The starting design is a 92-residue minibinder set against a Flavobacteriales transcriptional regulator that contains an XRE-family helix-turn-helix domain. All complexes described here are computer models, and every binding outcome is a prediction drawn from them, not a measurement.

Target: MTLGEKLRQARINKNYSQEYMAEVLEISQKTYSNFENDKTSPNFSQIEKISTTLEVSILDFLTDNKPSFNYSISGGNNNNGYVVNQIPEKLIEQYELRIKKLEEENKYLKSVLDRMIK

Starting binder: GSVPEIKASFSGFASPRLLLEYMFELVRKKIKDEEEKKELDKVFEIVMEEFEKGGGEFTIPESNFTEEQKKKIEELLKEIKEFLKKYNLLNN

A model of the two together, with the target as the first chain:
């Protein structure tokens, strides 16, 4: 869902009109309608007021299903350390190691089977 | 050798631009020193310019930042990560 779709859904859930939201934000109904149609975006102050009025956290407006944020910073001394983050890095490493081990076992088993086929 | 770079990407967000603006304001509110605020503001201008060019992600050479500015962008990126970890834990 887009930000505009989330705003509309939350407003309808509160049974509020676009005109009411516009009055709360001290903007025109056209300006508010543009937020819901994804034509413009509310600024920081506006999204805080919307969040309070509709009783929905700002983060619920900003995220969709399964949010992911990844960043990396290369060290100035050729330190190529990268931070990849959505699931804890150690958990990802554990799953990757387990997958690699299972793939090696599969490859070994296939080689044994190939040798048994005449 | 690669050029040292700062990279960030966003997936699964309804508005990654507004998330960046929100996180920037949260970090900015914690700062009391006006000179430190100015350095953060300069970092944010660079970040948003590159973010808009990249269509929802950015890659910026570290040489575009002073050492103080590099510390500020590292702090910003870490705050975004920690904020999302808290959100992810609450929804899992």
């Amino acid at each position: 869902m887009t930000l505009g779709e989330k705003l509309r859904q939350a407003r309808i859930n509160k049974n509020y009109s676009q005109e009411y939201m516009a009055e709360v934000l001290e903007i025109s109904q056209k300006t508010y309608s543009n937020f819901e149609n994804d034509k413009t975006s509310p600024n920081f102050s506006q999204i805080e007021k919307i969040s309070t009025t509709l009783e929905v956290s700002i983060l619920d407006f900003l995220t969709d299903n399964k949010p992911s944020f990844n960043y990396s910073i290369s060290g100035g001394n050729n330190n190529n350390g990268y931070v990849v983050n959505q699931i804890p890095e150690k958990l990802i490493e554990q799953y990757e190691l387990r997958i690699k081990k299972l793939e090696e076992e599969n490859k070994y088993l296939k080689s044994v089977l190939d040798r048994m086929i005449k | 050798g690669s050029v040292p770079e700062i990279k960030a990407s966003f997936s699964g967000f309804a508005s990654p631009r507004l998330l960046l603006e929100y996180m920037f304001e949260l970090v900015r509110k914690k700062i009391k020193d006006e000179e430190e605020k100015k350095e953060l503001d300069k970092v944010f201008e660079i970040v948003m310019e590159e973010f808009e060019k990249g269509g929802g992600e950015f890659t910026i050479p570290e040489s575009n930042f002073t050492e103080e500015q590099k510390k500020k962008i590292e702090e910003l990126l870490k705050e975004i990560k920690e904020f999302l970890k808290k959100y992810n834990l609450l929804n899992n």

The binder's first strand pairs with the target's strand through backbone hydrogen bonds to Ser68, Asn70, Ser72 and Ser74, and the following loop bonds to the target's Leu62 and Asp64. Binder helix 1 lies against the target's Phe44, Ile58 and Leu62, while helix 3 covers its Leu59, Phe69, Tyr71 and Ile73. Each variant is compared with its parent, the best design up to that point.

Binder Phe10, in the strand, rests on the target's Phe69, and loop residue Phe13 on its Thr63, Pro67 and Ser68. A colleague expects the F10L, F13D variant to bind more poorly than the parent. Do the models agree?

Result: Yes, predicted binding is worse, and the parent stays. No reliable pose emerges. Shrinking one aromatic side chain and replacing another with a charge probably removes useful packing, though their effects cannot be separated.

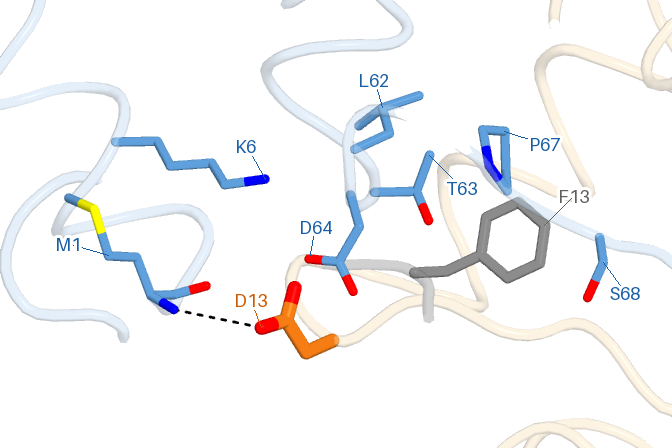
F13D near the target's Thr63, Pro67 and Ser68, with the old side chain gray, the new one orange and target residues blue. Dashes in these pictures mark polar contacts in a single prediction; a bond that most other predictions lack is treated as absent in the text.

Binder Lys86, in helix 3, has no lasting target contact. Is K86L worth synthesizing if the goal is tighter binding?

Result: Probably not; predicted binding looks unchanged, and the parent stays. The pose shifts, and Leu86 meets the target's Tyr95, while binder Ala8 and Lys81 gain contacts with its Phe69. These additions bring no clear benefit.

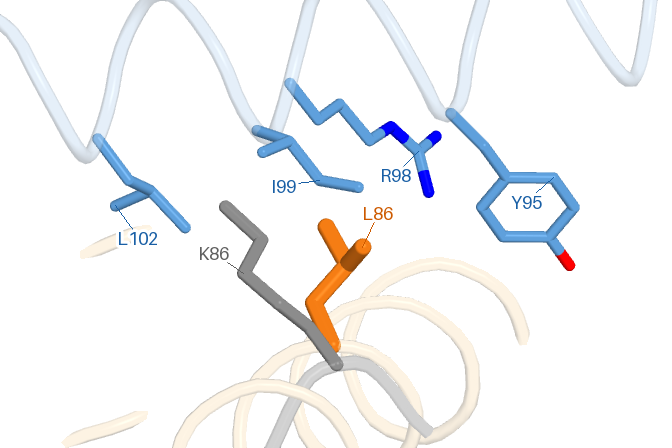
K86L near the target's Tyr95 and Arg98, with the old binder laid onto the new pose.

Binder Leu19, in helix 1, touches the target's Leu62. Which binds more tightly in the models, the L19F variant or the parent?

Result: The variant, which becomes the parent. Phe19 reaches the target's Leu59 as well as Leu62. As the pose shifts, binder Tyr22 also meets that Leu59, and Ala8 and Lys81 engage the target's Phe69. The larger ring plausibly fills out this hydrophobic patch.

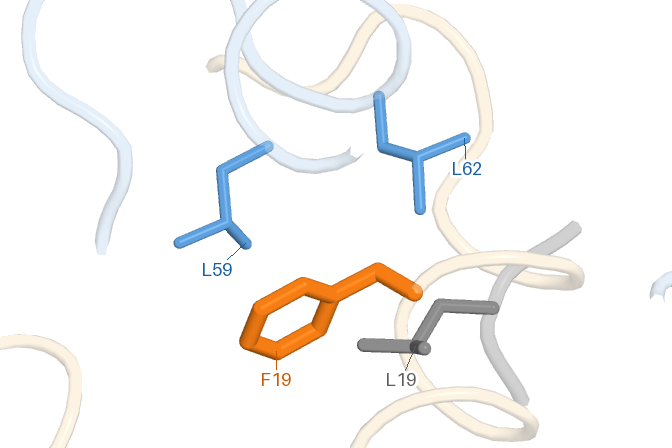
L19F beside the target's Leu59 and Leu62.

In binder helix 3, Ile80 touches the target's Phe69, while Tyr87 lies against its Leu59 and Pro67 and hydrogen-bonds to its Thr63. Is a colleague right to expect weaker binding from I80W with Y87I?

Result: Yes, predicted binding is far worse, and neither mutation is kept. The variant has no dependable pose. Tryptophan may be too bulky at position 80, and isoleucine lacks tyrosine's reach and hydroxyl; either could be responsible.

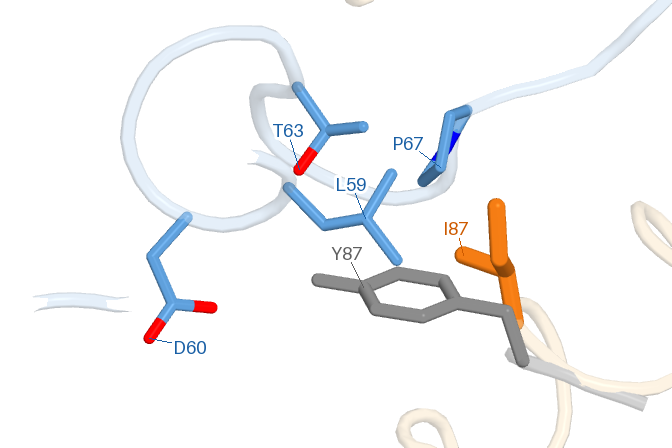
Y87I near the target's Leu59, Thr63 and Pro67, with the variant laid onto the parent's pose.

Binder Glu25, in helix 1, rests on the target's Phe44, and Lys78, in helix 3, on its Val84. Is the E25Q, K78R variant worth making for tighter binding?

Result: Likely yes; it is predicted to bind better and becomes the parent. Gln25 stays on the target's Phe44, and Arg78 only grazes its Tyr71. A neutral amide may suit an aromatic neighbor better than a carboxylate does, but the contacts do not show which mutation helps.

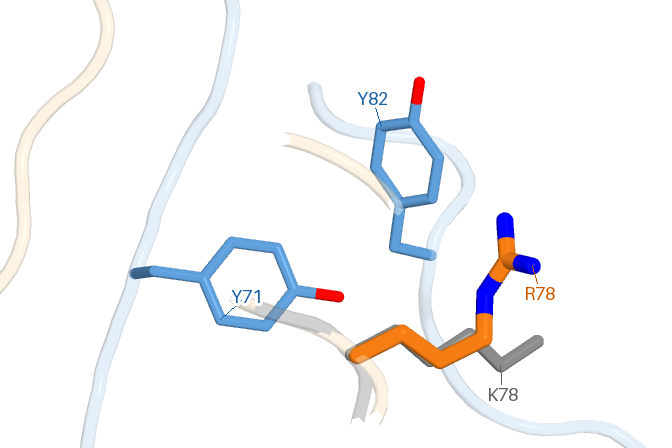
K78R near the target's Tyr71 and Tyr82, with the old binder laid onto the new pose.

Binder Tyr22, in helix 1, covers the target's Phe44, Ile58 and Leu59, and Ile80 sits on its Phe69. Which is expected to bind more tightly, the Y22F, I80K variant or the parent?

Result: The parent, by a wide margin, so it stays. The variant finds no convincing pose. Y22F removes only a hydroxyl, whereas I80K brings a charge to a hydrophobic contact. Together with I80W, this suggests that position 80 needs a compact nonpolar residue, although neither substitution is tested alone.

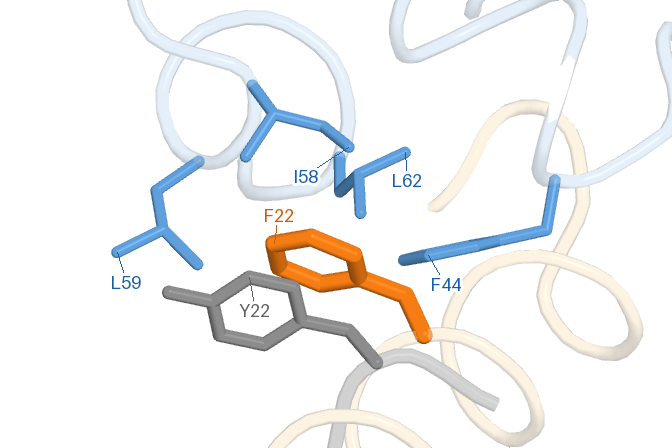
Y22F near the target's Phe44, Ile58 and Leu59, with the variant laid onto the parent's pose.

In binder helix 3, Leu77 touches the target's Phe69, Tyr71 and Ile73, while Glu82 has no regular partner on the target. A colleague thinks L77E with E82L will weaken binding. Is that the prediction?

Result: Yes, modelled binding is far worse, and the parent stays. Glu77 remains against the target's Phe69 and Tyr71 but loses its Ile73, as does binder Glu74. Leu82 picks up the target's Ile87 and Leu91. A carboxylate against aromatic rings is a likely cost, though Leu82 may contribute too.

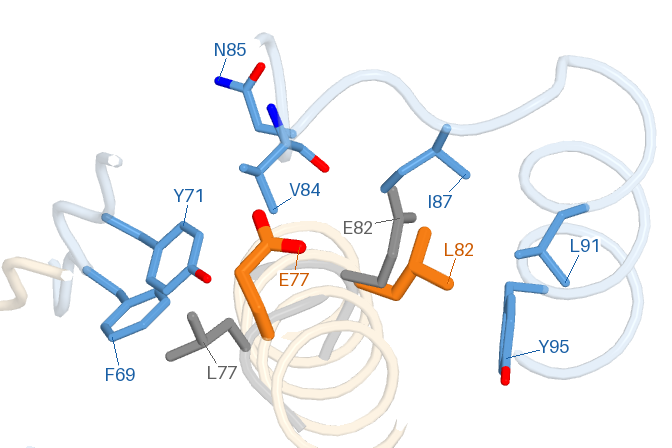
L77E and E82L with the target's Phe69, Tyr71, Ile87 and Leu91, the old binder laid onto the new pose.

Binder Asn91, at the end of helix 3, makes no persistent target contact. Would N91L be worth synthesizing to tighten binding?

Result: No, it is predicted to bind worse and is set aside. Leu91 finds no steady partner either. Binder Leu84 trades the target's Ser68 for its Val84, Leu77 leaves its Ile73, and Asn88 loses a hydrogen bond to its Pro67 backbone. The cost may therefore be indirect.

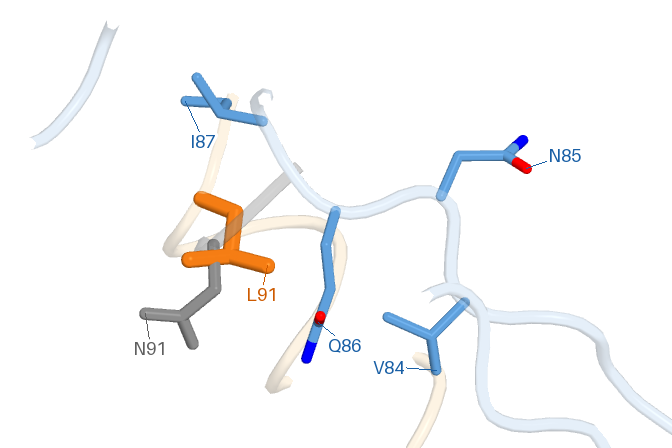
N91L near the target's Val84, Asn85, Gln86 and Ile87, with the old binder laid onto the new pose.

Binder loop residue Ala14 touches the target's Leu3 and Lys6 and shares a backbone hydrogen bond with its Leu62. Arg17, in helix 1, bonds to the target's Pro42 backbone, and Glu82 has no steady contact. Which do the models favor, the A14K, R17N, E82I variant or the parent?

Result: The parent, by a large margin, and it stays. The pose shifts. Lys14 keeps the backbone bond and forms a salt bridge with the target's Asp64, but leaves its Leu3. Asn17 loses the bond to the target's Pro42, and Ile82 meets its Ile92. Lysine may be too long for this spot, though Glu82 has also been replaced in another poorly faring variant.

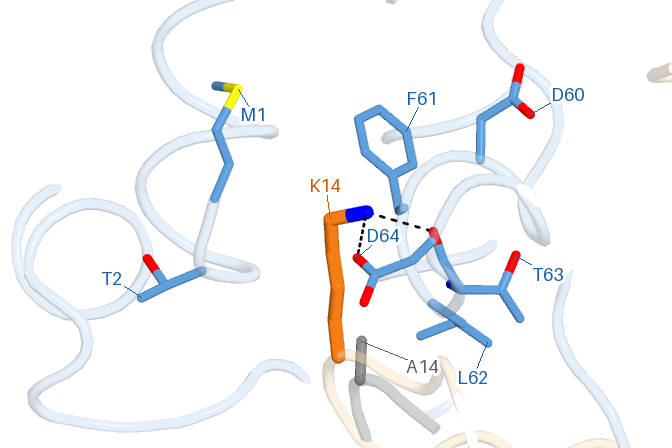
A14K near the target's Met1, Leu62 and Asp64.

Binder Ser11, in the strand, pairs with the target's Ser68 backbone, Ala14 sits by its Leu3, Lys6 and Leu62, and Arg78 brushes its Tyr71. Should the S11G, A14V, R78K variant bind more poorly, as a colleague suspects?

Result: Yes, predicted binding is worse, and the parent stays. The backbone bonds survive, Lys78 still skims the target's Tyr71, and Val14 spreads onto its Thr2, Thr63 and Asp64. Binder Lys29 gains a salt bridge with the target's Glu48, but Tyr22 loses its hold on Leu59. Glycine may loosen the strand or valine crowd the loop; neither is isolated.

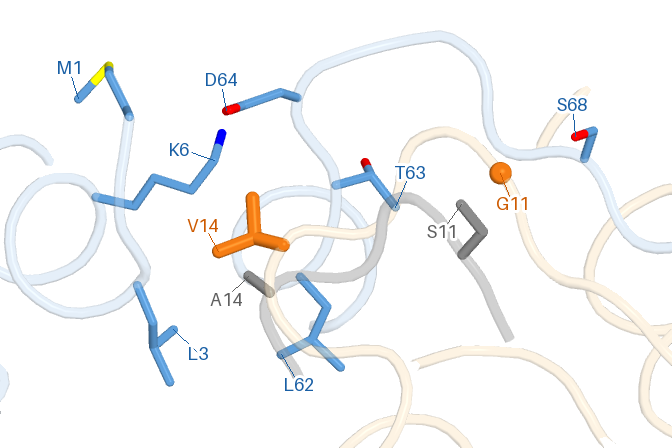
A14V and S11G near the target's Leu3, Leu62, Thr63, Asp64 and Ser68.

Binder Lys86 still lacks a stable target contact, in a parent that now carries L19F, E25Q and K78R. Is K86L worth making here for tighter binding?

Result: Likely yes; predicted binding improves, and the variant becomes the parent. Leu86 nestles against the target's Ile87, Pro88 and Leu91, and binder Phe83 joins it on the latter two. This hydrophobic cluster seems to outweigh binder Lys29 nearing the target's like-charged Lys90. The same mutation meets different partners in the starting design, which may explain its lack of effect there.

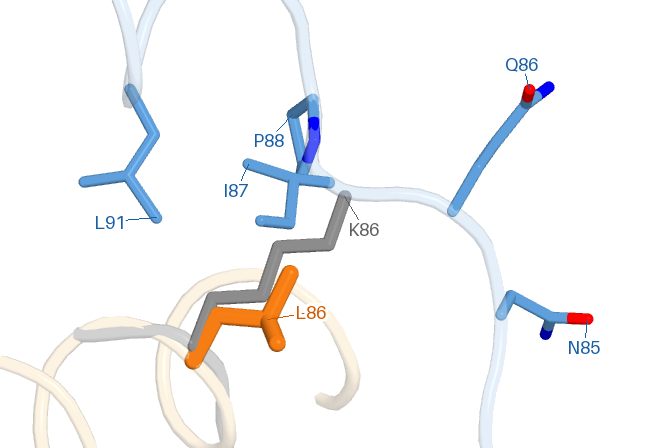
K86L beside the target's Ile87, Pro88 and Leu91, with the old binder laid onto the new pose.

Binder Glu5, in the strand, makes a backbone hydrogen bond with the target's Ser74. Which is modelled to bind more tightly, E5N or the parent?

Result: Neither; they look equivalent, so the parent stays. Asn5 makes the same bond, as expected for a contact that does not use the side chain.

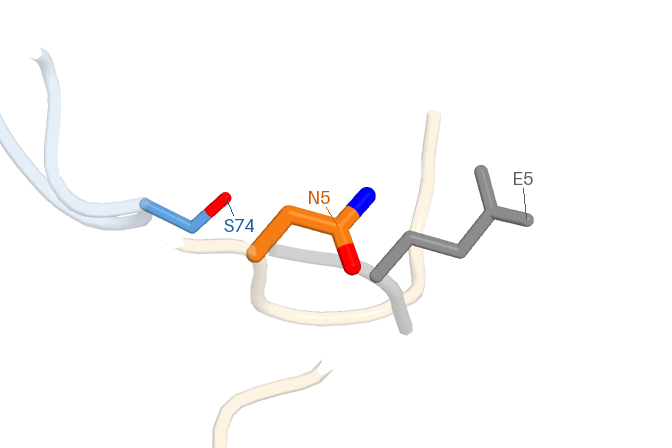
E5N beside the target's Ser74.

In this parent, binder Arg17 and Phe51, in helices 1 and 2, have no steady target contact, while Asn91 touches and hydrogen-bonds to the target's Tyr95. A colleague expects the R17E, F51L, N91L variant to bind more poorly. Do the predictions concur?

Result: No, it is predicted to bind more strongly and becomes the parent. Glu17 and Leu51 remain without partners, and Leu91 lies against the target's Tyr95 without the hydrogen bond. Leucine now has a ring to rest on, unlike in the earlier N91L variant, but any of the three mutations could account for the gain.

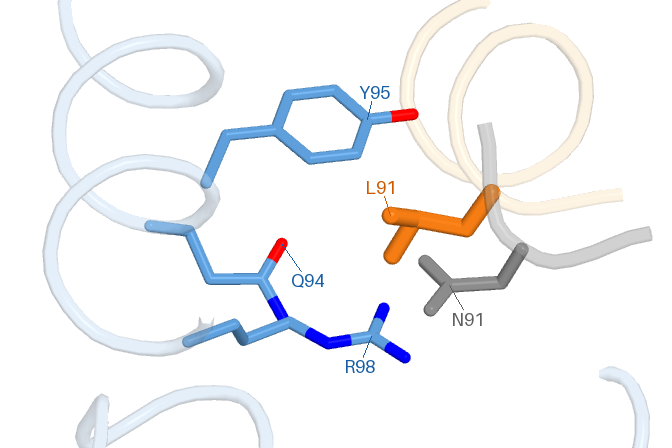
N91L near the target's Gln94, Tyr95 and Arg98.

Binder Lys30, in helix 1, has no consistent target contact, and loop residue Glu62 hydrogen-bonds to the target's Ser74. Does the K30N, E62M variant merit synthesis for tighter binding?

Result: Probably not; computed binding is about the same, and the parent stays. Asn30 finds no partner, and Met62 gives up the bonds, only brushing the target's Ile73. Those bonds appear dispensable, perhaps because water competes for them.

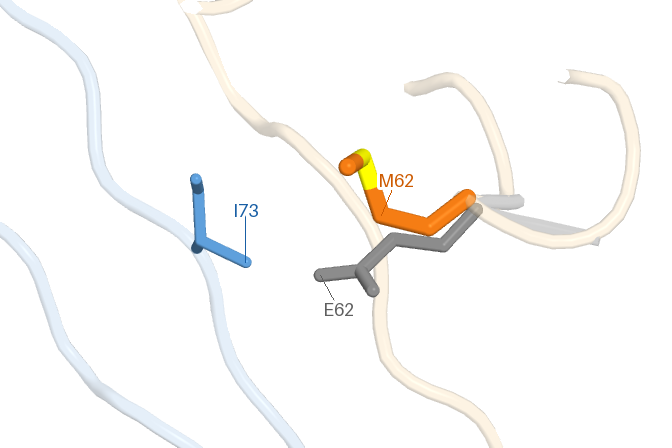
E62M near the target's Ile73, with the old binder laid onto the new pose.

Binder Lys81, in helix 3, lies across the target's Phe69 and Tyr71 and hydrogen-bonds to its Asn70 and Phe69 backbone. Which should bind more tightly, K81S or the parent?

Result: Neither; the predictions are comparable, and the parent stays. Ser81 loses the bonds and scarcely reaches the rings. The contacts do not explain why this costs so little.

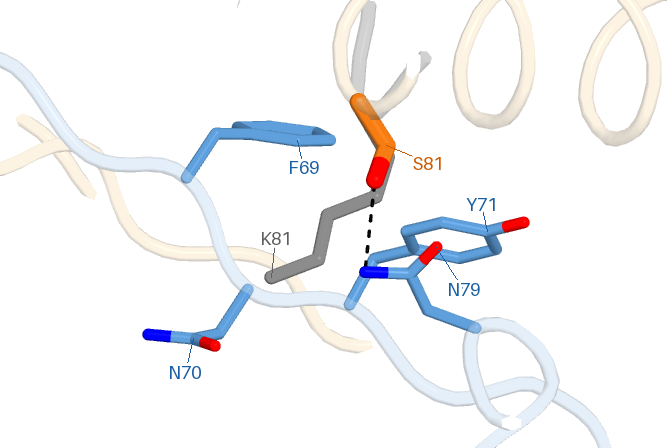
K81S near the target's Phe69, Asn70 and Tyr71.

Binder Lys7, in the strand, pairs with the target's Ser72 backbone. Leu18, in helix 1, contacts its Phe44, Ile47 and Leu62, and Leu90, in helix 3, its Tyr95. Is a colleague right that the K7D, L18I, L90E variant will bind more poorly?

Result: Yes, predicted binding is far worse, and the parent stays. No trustworthy pose is found. Aspartate is a poor strand former, isoleucine branches differently from leucine, and glutamate puts charge against a ring; any of these might contribute.

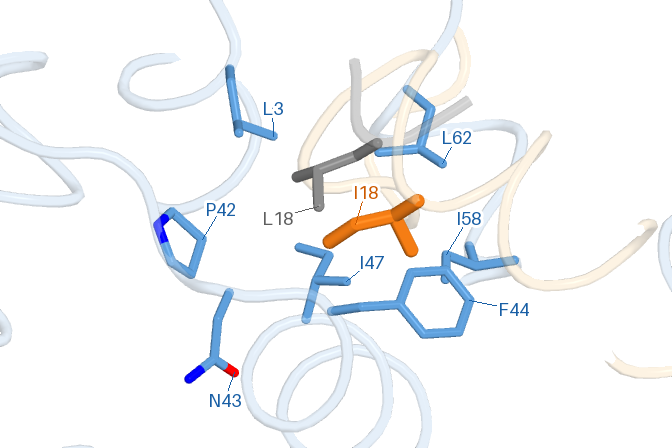
L18I near the target's Phe44, Ile47 and Leu62, with the variant laid onto the parent's pose.

The best design overall carries R17E, L19F, E25Q, F51L, K78R, K86L and N91L. It is predicted to bind far better than the start, with a confidently modelled interface.

Final binder: GSVPEIKASFSGFASPELFLEYMFQLVRKKIKDEEEKKELDKVFEIVMEELEKGGGEFTIPESNFTEEQKKKIEELLREIKEFLKLYNLLLN

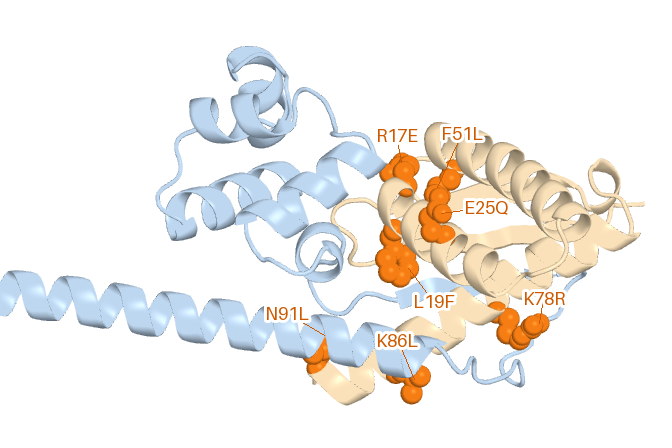
The final complex, with the target pale blue, the binder pale orange and side chains that differ from the start as orange spheres.

For this target, the predictions favor a strand paired along its Ser68 to Ser74, backed by hydrophobic packing on three surfaces. Around the target's Phe44, Ile58, Leu59 and Leu62, they favor binder Leu18, Tyr22 and an aromatic ring at 19. Over its Phe69 and Tyr71, they favor Phe10, Leu77 and a compact nonpolar residue at 80. Against its Ile87, Leu91 and Tyr95, they favor leucines at binder positions 86, 90 and 91, provided the pose brings them within reach. Binder Phe13 and Tyr87 cover the target's Thr63 and Pro67, and small Ala14 suits the neighboring loop.

The predictions discourage charges at binder positions 13, 77, 80 and 90, larger residues at 14 and 80, and hydrophobic replacements for Glu82, though these warnings all come from combined mutations. Binder positions 5, 30, 62 and 81 tolerate the changes tried. Of all the mutations, only L19F and, in a suitable parent, K86L improve predicted binding on their own, and both add hydrophobic contact.